# Side-chain substitutions in a minibinder against a pterin diphosphokinase

The site on 2-amino-4-hydroxy-6-hydroxymethyldihydropteridine diphosphokinase from a candidate division TA06 bacterium posed a problem of mixed chemistry. A binder had to cover aromatic and aliphatic side chains while accommodating the acidic and basic groups among them. All structures and binding effects described here were computed, not measured.

Target sequence: MDEEVAYLGLGTNIGDRLNNLIDAKSRLKSIPGIRLQKTSSVYETEPAGMSVANSFLNAAFSVMTSLSPHQLLYSLQGLESDMGRQKGMKMEPRIMDVDLLMYGSFRIQEEDLIVPHPRMHQRRFVLVPLCEIAPEAVHPVLARKVRDILLELGDEDGVRFYSEFPLKDIGER

Starting 67-residue minibinder: MEEILTLEELKEFAKSKGFRLKQNKDGLFMLLKKDSKDGVRPFLVRSPKPSSKFFEDKFKELDRKLQ

In silico complex, binder last:
């Protein structure tokens, strides 16, 4: 039907980081109007300049969705809230960050929704996993493919391959 | 003389130099190799016509970035 491809960036640096990504994937798959297409490998990113925070695990997903960009954003925010909501933990860092990176070729600049994500083109921890699953995707503002954006950034940062995205079972070989 | 590598030949060549070829789409390759700091570093390389000469030079270049 009227489905669009959207690209998501995931990040977590708290608790059982790998299990957080697995849990986020499972929750995402249960959202009506979202069909998970591809999952990247998991990458590890060191905090820039300061060693106060733990390193992140990052991944990228592609989904096909019948949700509007706003509906998708609300669903992702709900997912983040559900994973990070614990009594007495209000205002704490979220267990899972899920960013809407691109939504088809849409260009949206609203107070609560900016697509493509305003900083994705500067972040190797976004572009490396995204390029793995969608190297030919076109950033609609820069009019450039994800692979070309990443190639221009070079390879000099703290992004490391951590593991394949853990497969649960069915159909994922 | 430049020899154009098949995918299988490139995988074997990369392996012989300690790299793992993870991704290959239309001349786009992701190469993984362990850094001396126990991290596995990803390198994105574009080579629409993957020649043995190009990759020989590329592996030397990438090895200089590793410890």
């Amino acid at each position: 039907m009227d489905e669009e491809v959207a690209y998501l960036g995931l990040g977590t640096n708290i608790g059982d980081r790998l299990n957080n990504l697995i849990d986020a994937k499972s929750r995402l798959k249960s959202i009506p109007g979202i069909r998970l297409q591809k999952t990247s490998s998991v990458y590890e990113t060191e905090p820039a300049g300061m060693s106060v925070a733990n390193s992140f695990l990052n991944a990228a997903f592609s989904v096909m969705t019948s949700l509007s960009p706003h509906q998708l954003l609300y669903s992702l925010q709900g997912l983040e809230s559900d994973m990070g909501r614990q009594k007495g933990m209000k205002m704490e860092p979220r267990i899972m960050d899920v960013d809407l990176l691109m939504y088809g070729s849409f260009r949206i600049q609203e107070e609560d929704l900016i697509v493509p994500h305003p900083r994705m083109h500067q972040r190797r921890f976004v572009l490396v996993p995204l390029c793995e699953i969608a190297p030919e995707a076109v950033h609609p503002v820069l009019a450039r493919k994800v692979r070309d954006i990443l190639l221009e950034l070079g390879d000099e940062d703290g992004v490391r391959f951590y593991s394949e995205f853990p497969l649960k079972d069915i159909g994922e070989r | 003389m430049e020899e154009i590598l098949t995918l299988e030949e490139l995988k074997e060549f990369a392996k012989s130099k300690g790299f793992r070829l993870k991704q290959n789409k239309d001349g786009l390759f992701m190469l993984l190799k362990k850094d001396s700091k126990d991290g596995v570093r990803p390198f994105l390389v574009r080579s629409p016509k993957p020649s043995s000469k190009f990759f020989e030079d590329k592996f030397k270049e990438l090895d200089r970035k590793l410890q």

In the starting model, the binder's third strand paired with target Phe161 and ran past Tyr43 toward Leu150 and Leu151, while its first strand offered basic side chains to target Glu132 and Glu164. Each mutant was made from the running best and compared with it.

## V40E

The V40E mutant was predicted to bind far more weakly. Binder Val40, in the third strand, had rested against target Phe161 and shared a backbone hydrogen bond with it. The mutant could not be placed reliably, perhaps because a carboxylate was costly to bury beside the aromatic ring.

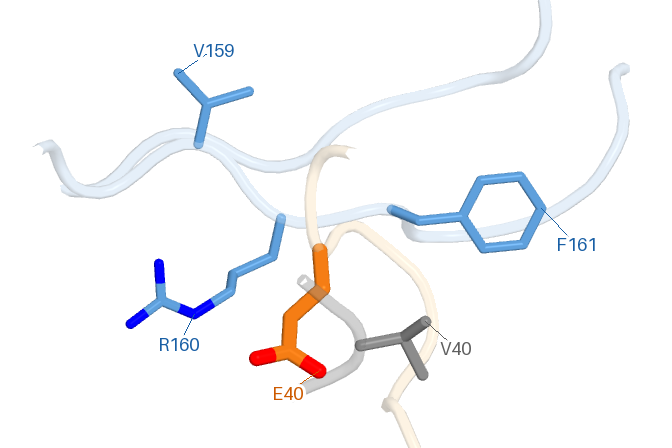
V40E overlaid on the earlier pose, with the old side chain gray, the new one orange and target Val159, Arg160 and Phe161 blue. Dashes in these pictures mark polar contacts in a single prediction; only those that persist from model to model count as bonds in the text.

## D38G

Predicted affinity increased with D38G, which became the running best. Neither residue at this third-strand position touched the target steadily. Binder Arg41 gained contact with target Asp157 while some first-strand contacts lapsed, so the interface offered no clear explanation.

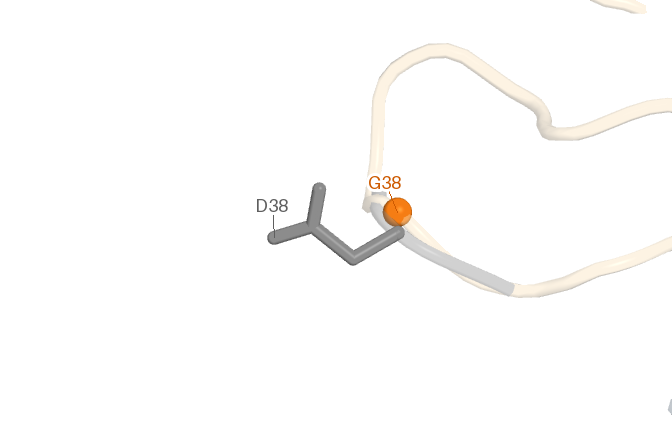
D38G, with no target residue near enough to be drawn.

## R46L

R46L sharply decreased predicted affinity. Binder Arg46, in the third strand, had lain against target Leu151, close to the like charge of Arg147. Leucine removed that repulsion but gave no dependable pose, suggesting that a purely nonpolar group suited these charged surroundings poorly.

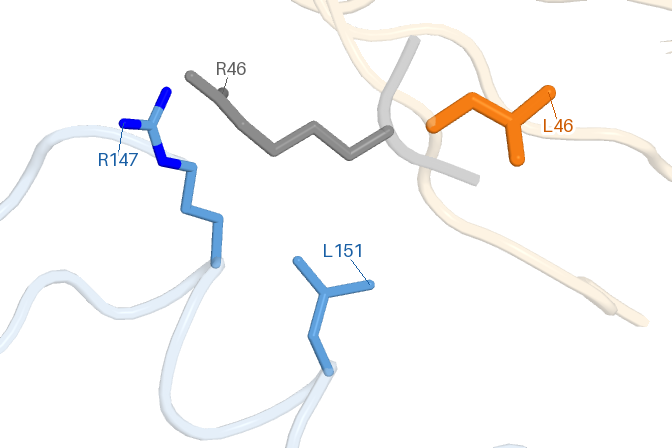
R46L overlaid on the earlier pose, beside target Arg147 and Leu151.

## L44I

The L44I mutant was predicted to bind more tightly and was carried forward. At this third-strand position, isoleucine kept the contacts with target Leu150 and Leu151 but left Cys131, and the binder's first strand regained contacts with target Phe161 and Glu132. The preference of β-branched residues for strands may have helped.

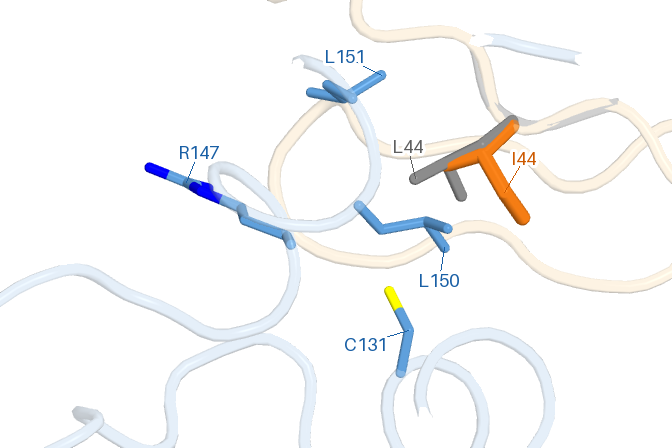
L44I among target Cys131, Arg147, Leu150 and Leu151.

## N24L+I44V

Together, N24L+I44V increased predicted affinity, and both were retained. In the binder's first strand, Leu24 lay against target Glu132, where asparagine had made no lasting contact. Binder Val44 kept target Leu150 but lost Leu151, and binder Asp26 gained salt bridges to target Lys145 and Arg147. Neither substitution could be credited alone.

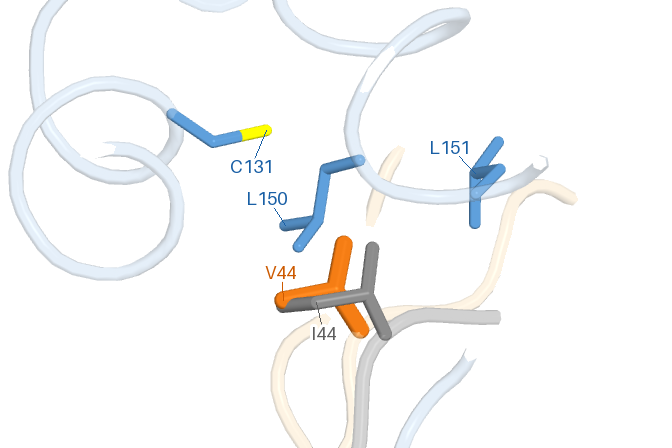
I44V beside target Cys131, Leu150 and Leu151.

## K65N

With K65N, the design was predicted to bind more weakly. Lys65, in the binder's second helix, had formed a salt bridge with target Asp155. The shorter, neutral asparagine hardly reached that residue, and the missing charge pair probably accounted for the decrease.

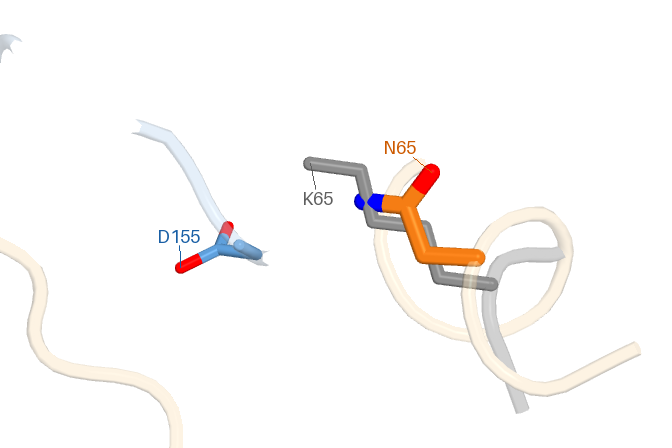
K65N near target Asp155.

## F43L+K65R

Predicted affinity decreased greatly for F43L+K65R. Binder Phe43, in the third strand, and Lys65 had both contacted target Asp155. Although arginine preserved the positive charge, no reliable complex emerged, and the two effects could not be separated.

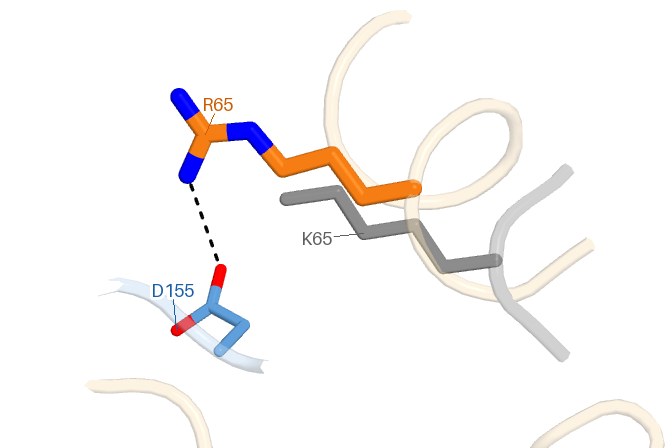
K65R near target Asp155.

## F43I

F43I decreased predicted affinity. Isoleucine only grazed target Asp155, where the binder's phenyl ring had packed, and binder Asp26 lost its salt bridges. The ring's reach and flat face appeared to matter more than hydrophobicity alone.

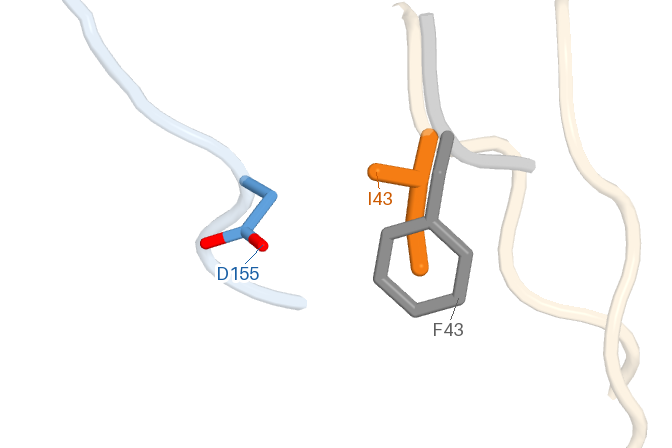
F43I beside target Asp155.

## R41H

The R41H mutant was predicted to bind more weakly. Binder Arg41, in the third strand, had hydrogen-bonded to the backbone of target Asp155 and lain along Arg160. Histidine made only marginal contact, suggesting that arginine's length and hydrogen bonding outweighed the nearby like charge.

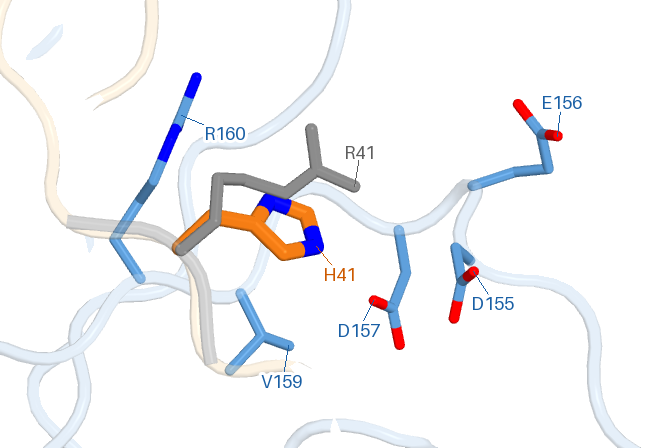
R41H with target Asp155, Glu156, Asp157, Val159 and Arg160.

## L32G

A large decrease in predicted affinity followed L32G. Leu32, in the binder's second strand, had packed against target Phe161, whereas glycine made no stable contact. Binder Lys22 also lost its links to target Ser41 and Glu164. Glycine probably both uncovered the ring and loosened the sheet.

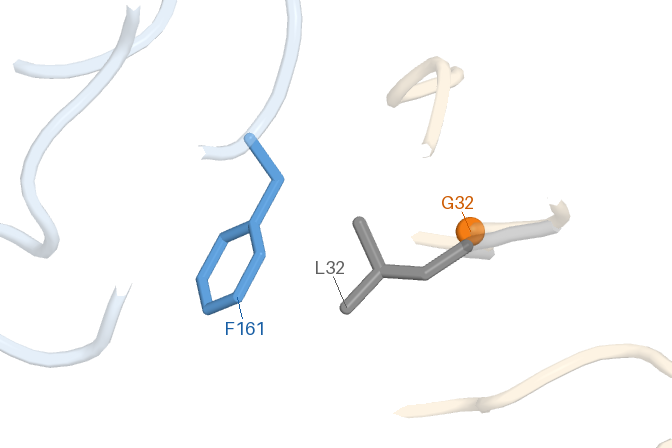
L32G beside target Phe161.

## L24Y

Predicted affinity decreased with L24Y. Tyrosine kept leucine's contact with target Glu132 and added Cys131, but binder Lys25 and Asp26 no longer packed against target Pro135 and Arg147, respectively. The bulkier ring may have displaced its neighbours.

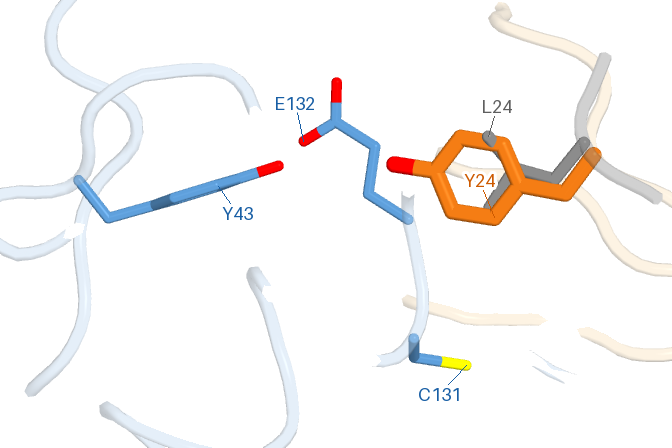
L24Y with target Tyr43, Cys131 and Glu132.

## G39D+V40D

The G39D+V40D mutant was predicted to bind much more weakly. Binder Asp39 formed a salt bridge with target Arg160, which glycine had scarcely touched, and binder Asp40 kept valine's contacts with target Phe161. However, binder Asp35 and Arg20 lost their bridges to target Arg160 and Glu164, respectively. Charge beside the ring was a plausible cause, as with V40E, but was not isolated here.

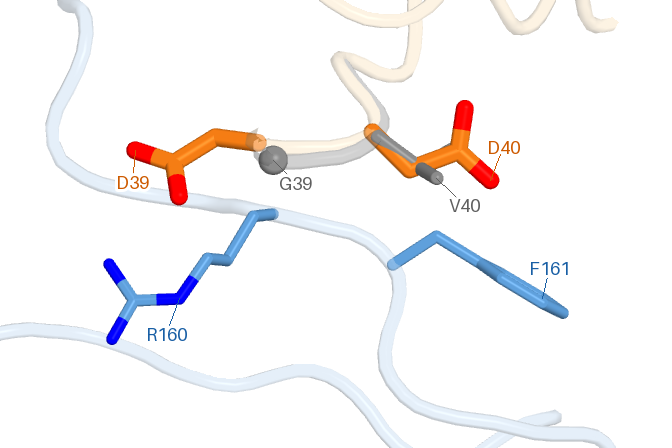
G39D+V40D beside target Arg160 and Phe161.

## R46E

R46E increased predicted affinity and joined the running best. Glutamate replaced the like-charge encounter with target Arg147 by a salt bridge and also lay against Leu151. This pairing apparently outweighed both the proximity of target Asp148 and the lost bridge from binder Asp26 to target Lys145.

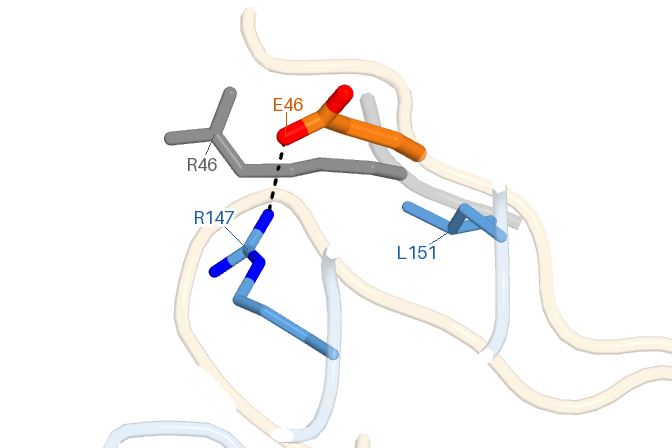
R46E beside target Arg147 and Leu151.

## L28V

L28V left predicted affinity essentially unchanged and was not adopted. At this second-strand position, valine kept contact with target Arg147 but not Pro135. Binder Val44 meanwhile reached target Cys131, possibly offsetting the loss.

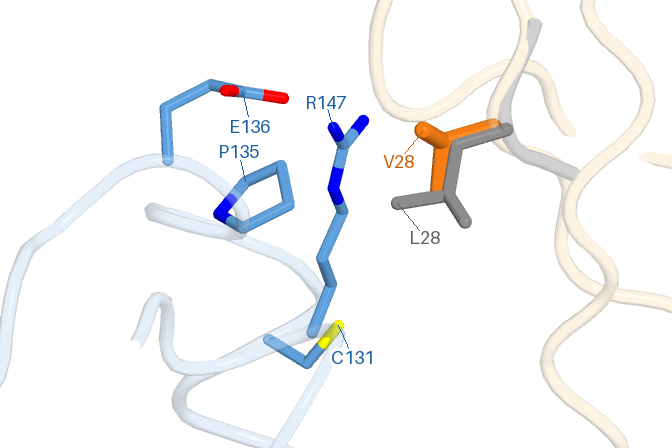
L28V with target Cys131, Pro135, Glu136 and Arg147.

## D35L

With D35L, the design was predicted to bind far more weakly. Asp35, in the binder's second strand, had formed a salt bridge with target Arg160, which leucine merely brushed. The acid may have been especially useful because binder Arg41 placed another positive charge nearby.

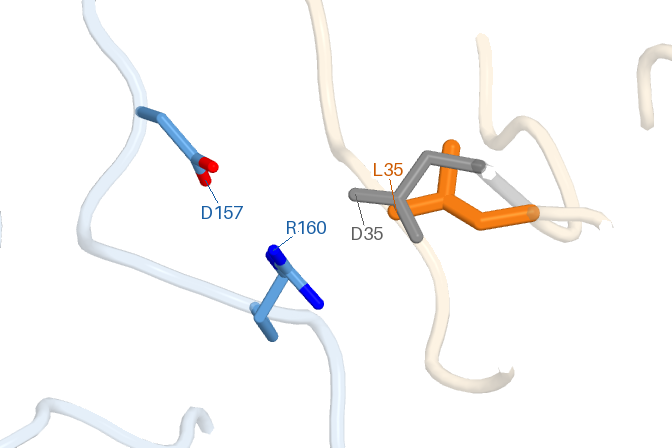
D35L near target Asp157 and Arg160.

## P42W

Predicted affinity decreased steeply with P42W. Binder Pro42, in the third strand, had nestled among target Tyr43, Val128, Val159 and Arg160. No trustworthy pose was obtained with tryptophan, which was probably too large for this recess.

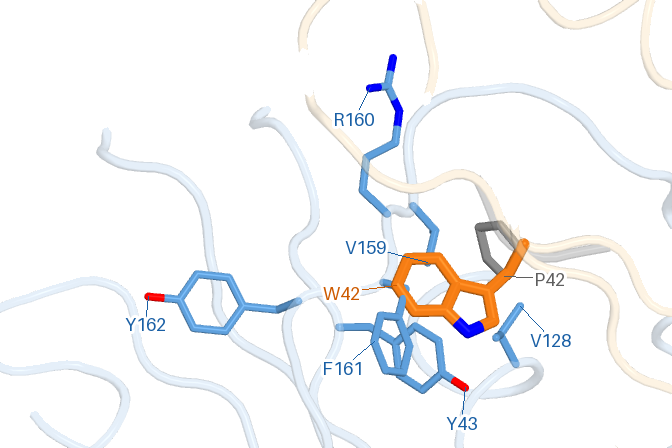
P42W overlaid on the earlier pose, among target Tyr43, Val128, Val159 and Arg160.

## R41Q+E46G

The R41Q+E46G mutant was predicted to bind much more weakly. Binder Gln41 lacked arginine's hydrogen bond to the backbone of target Asp155, and binder Gly46 gave up the salt bridge to target Arg147 and the packing against Leu151. Either substitution, or both, could have been responsible.

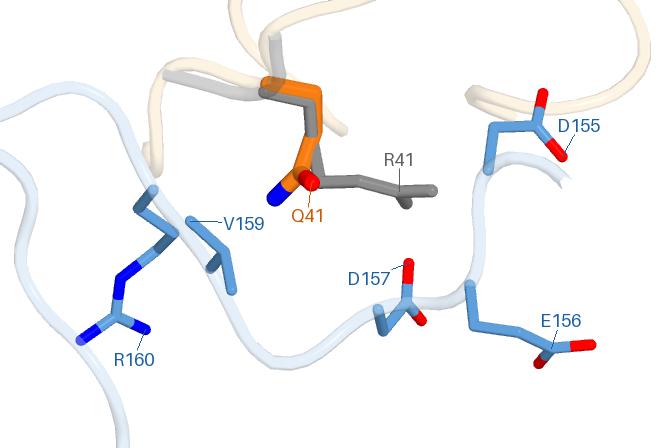
R41Q with target Asp155, Glu156, Asp157, Val159 and Arg160.

## P42Y

P42Y greatly decreased predicted affinity. Where the binder's proline had fitted against target Tyr43, Val128, Val159 and Arg160, tyrosine left the binding mode uncertain. As with tryptophan, excess bulk was a likely cause, although losing proline's backbone constraint may also have mattered.

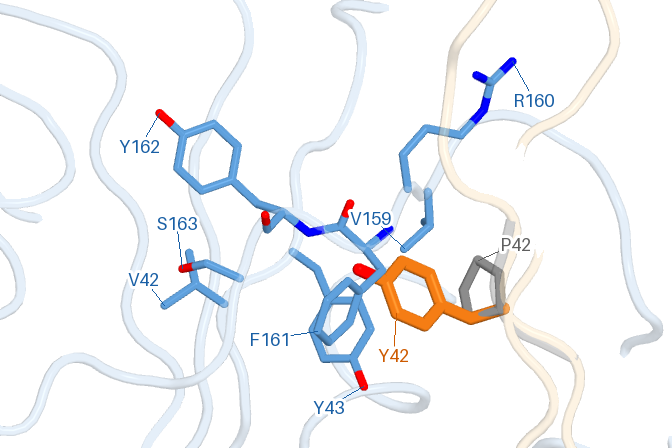
P42Y overlaid on the earlier pose, near target Tyr43, Val159, Arg160 and Phe161.

## N24L+D38G+L44V+R46E

The best design overall carried these four substitutions. It was predicted to bind far more tightly than the start, and its interface was modelled with confidence.

Final sequence: MEEILTLEELKEFAKSKGFRLKQLKDGLFMLLKKDSKGGVRPFVVESPKPSSKFFEDKFKELDRKLQ

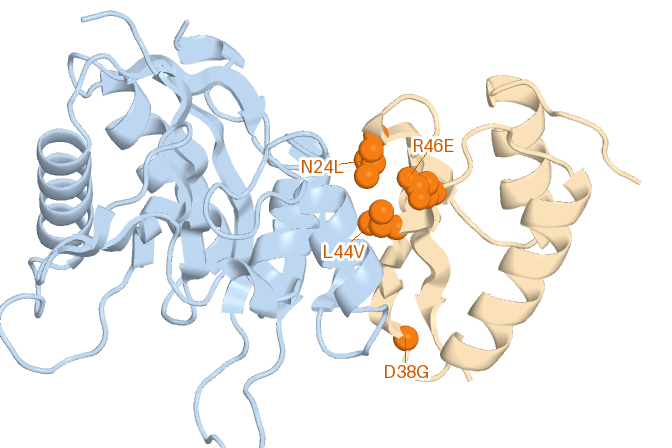
The final complex, with the target pale blue, the binder pale orange and side chains that differ from the start as orange spheres.

## What the predictions favored

The predictions favored an interface centred on the binder's third strand. Nonpolar Val40 and second-strand Leu32 covered target Phe161, compact Pro42 fitted beside target Tyr43, and a β-branched residue at binder position 44 met target Leu150. Elsewhere in the binder, leucine was preferred to tyrosine at 24 and glycine to aspartate at 38, while 28 tolerated leucine or valine.

Around this centre, complementary charge and sufficient reach were favored. Binder Asp35 and Glu46 paired with target Arg160 and Arg147, and binder Arg41, Phe43 and Lys65 converged on target Asp155. The changes to avoid in the binder, as modelled, were an acid at 40, a large aromatic residue at 42, removal of the side chain at 32, leucine in place of charge at 35 or 46, and shorter side chains at 41, 43 or 65.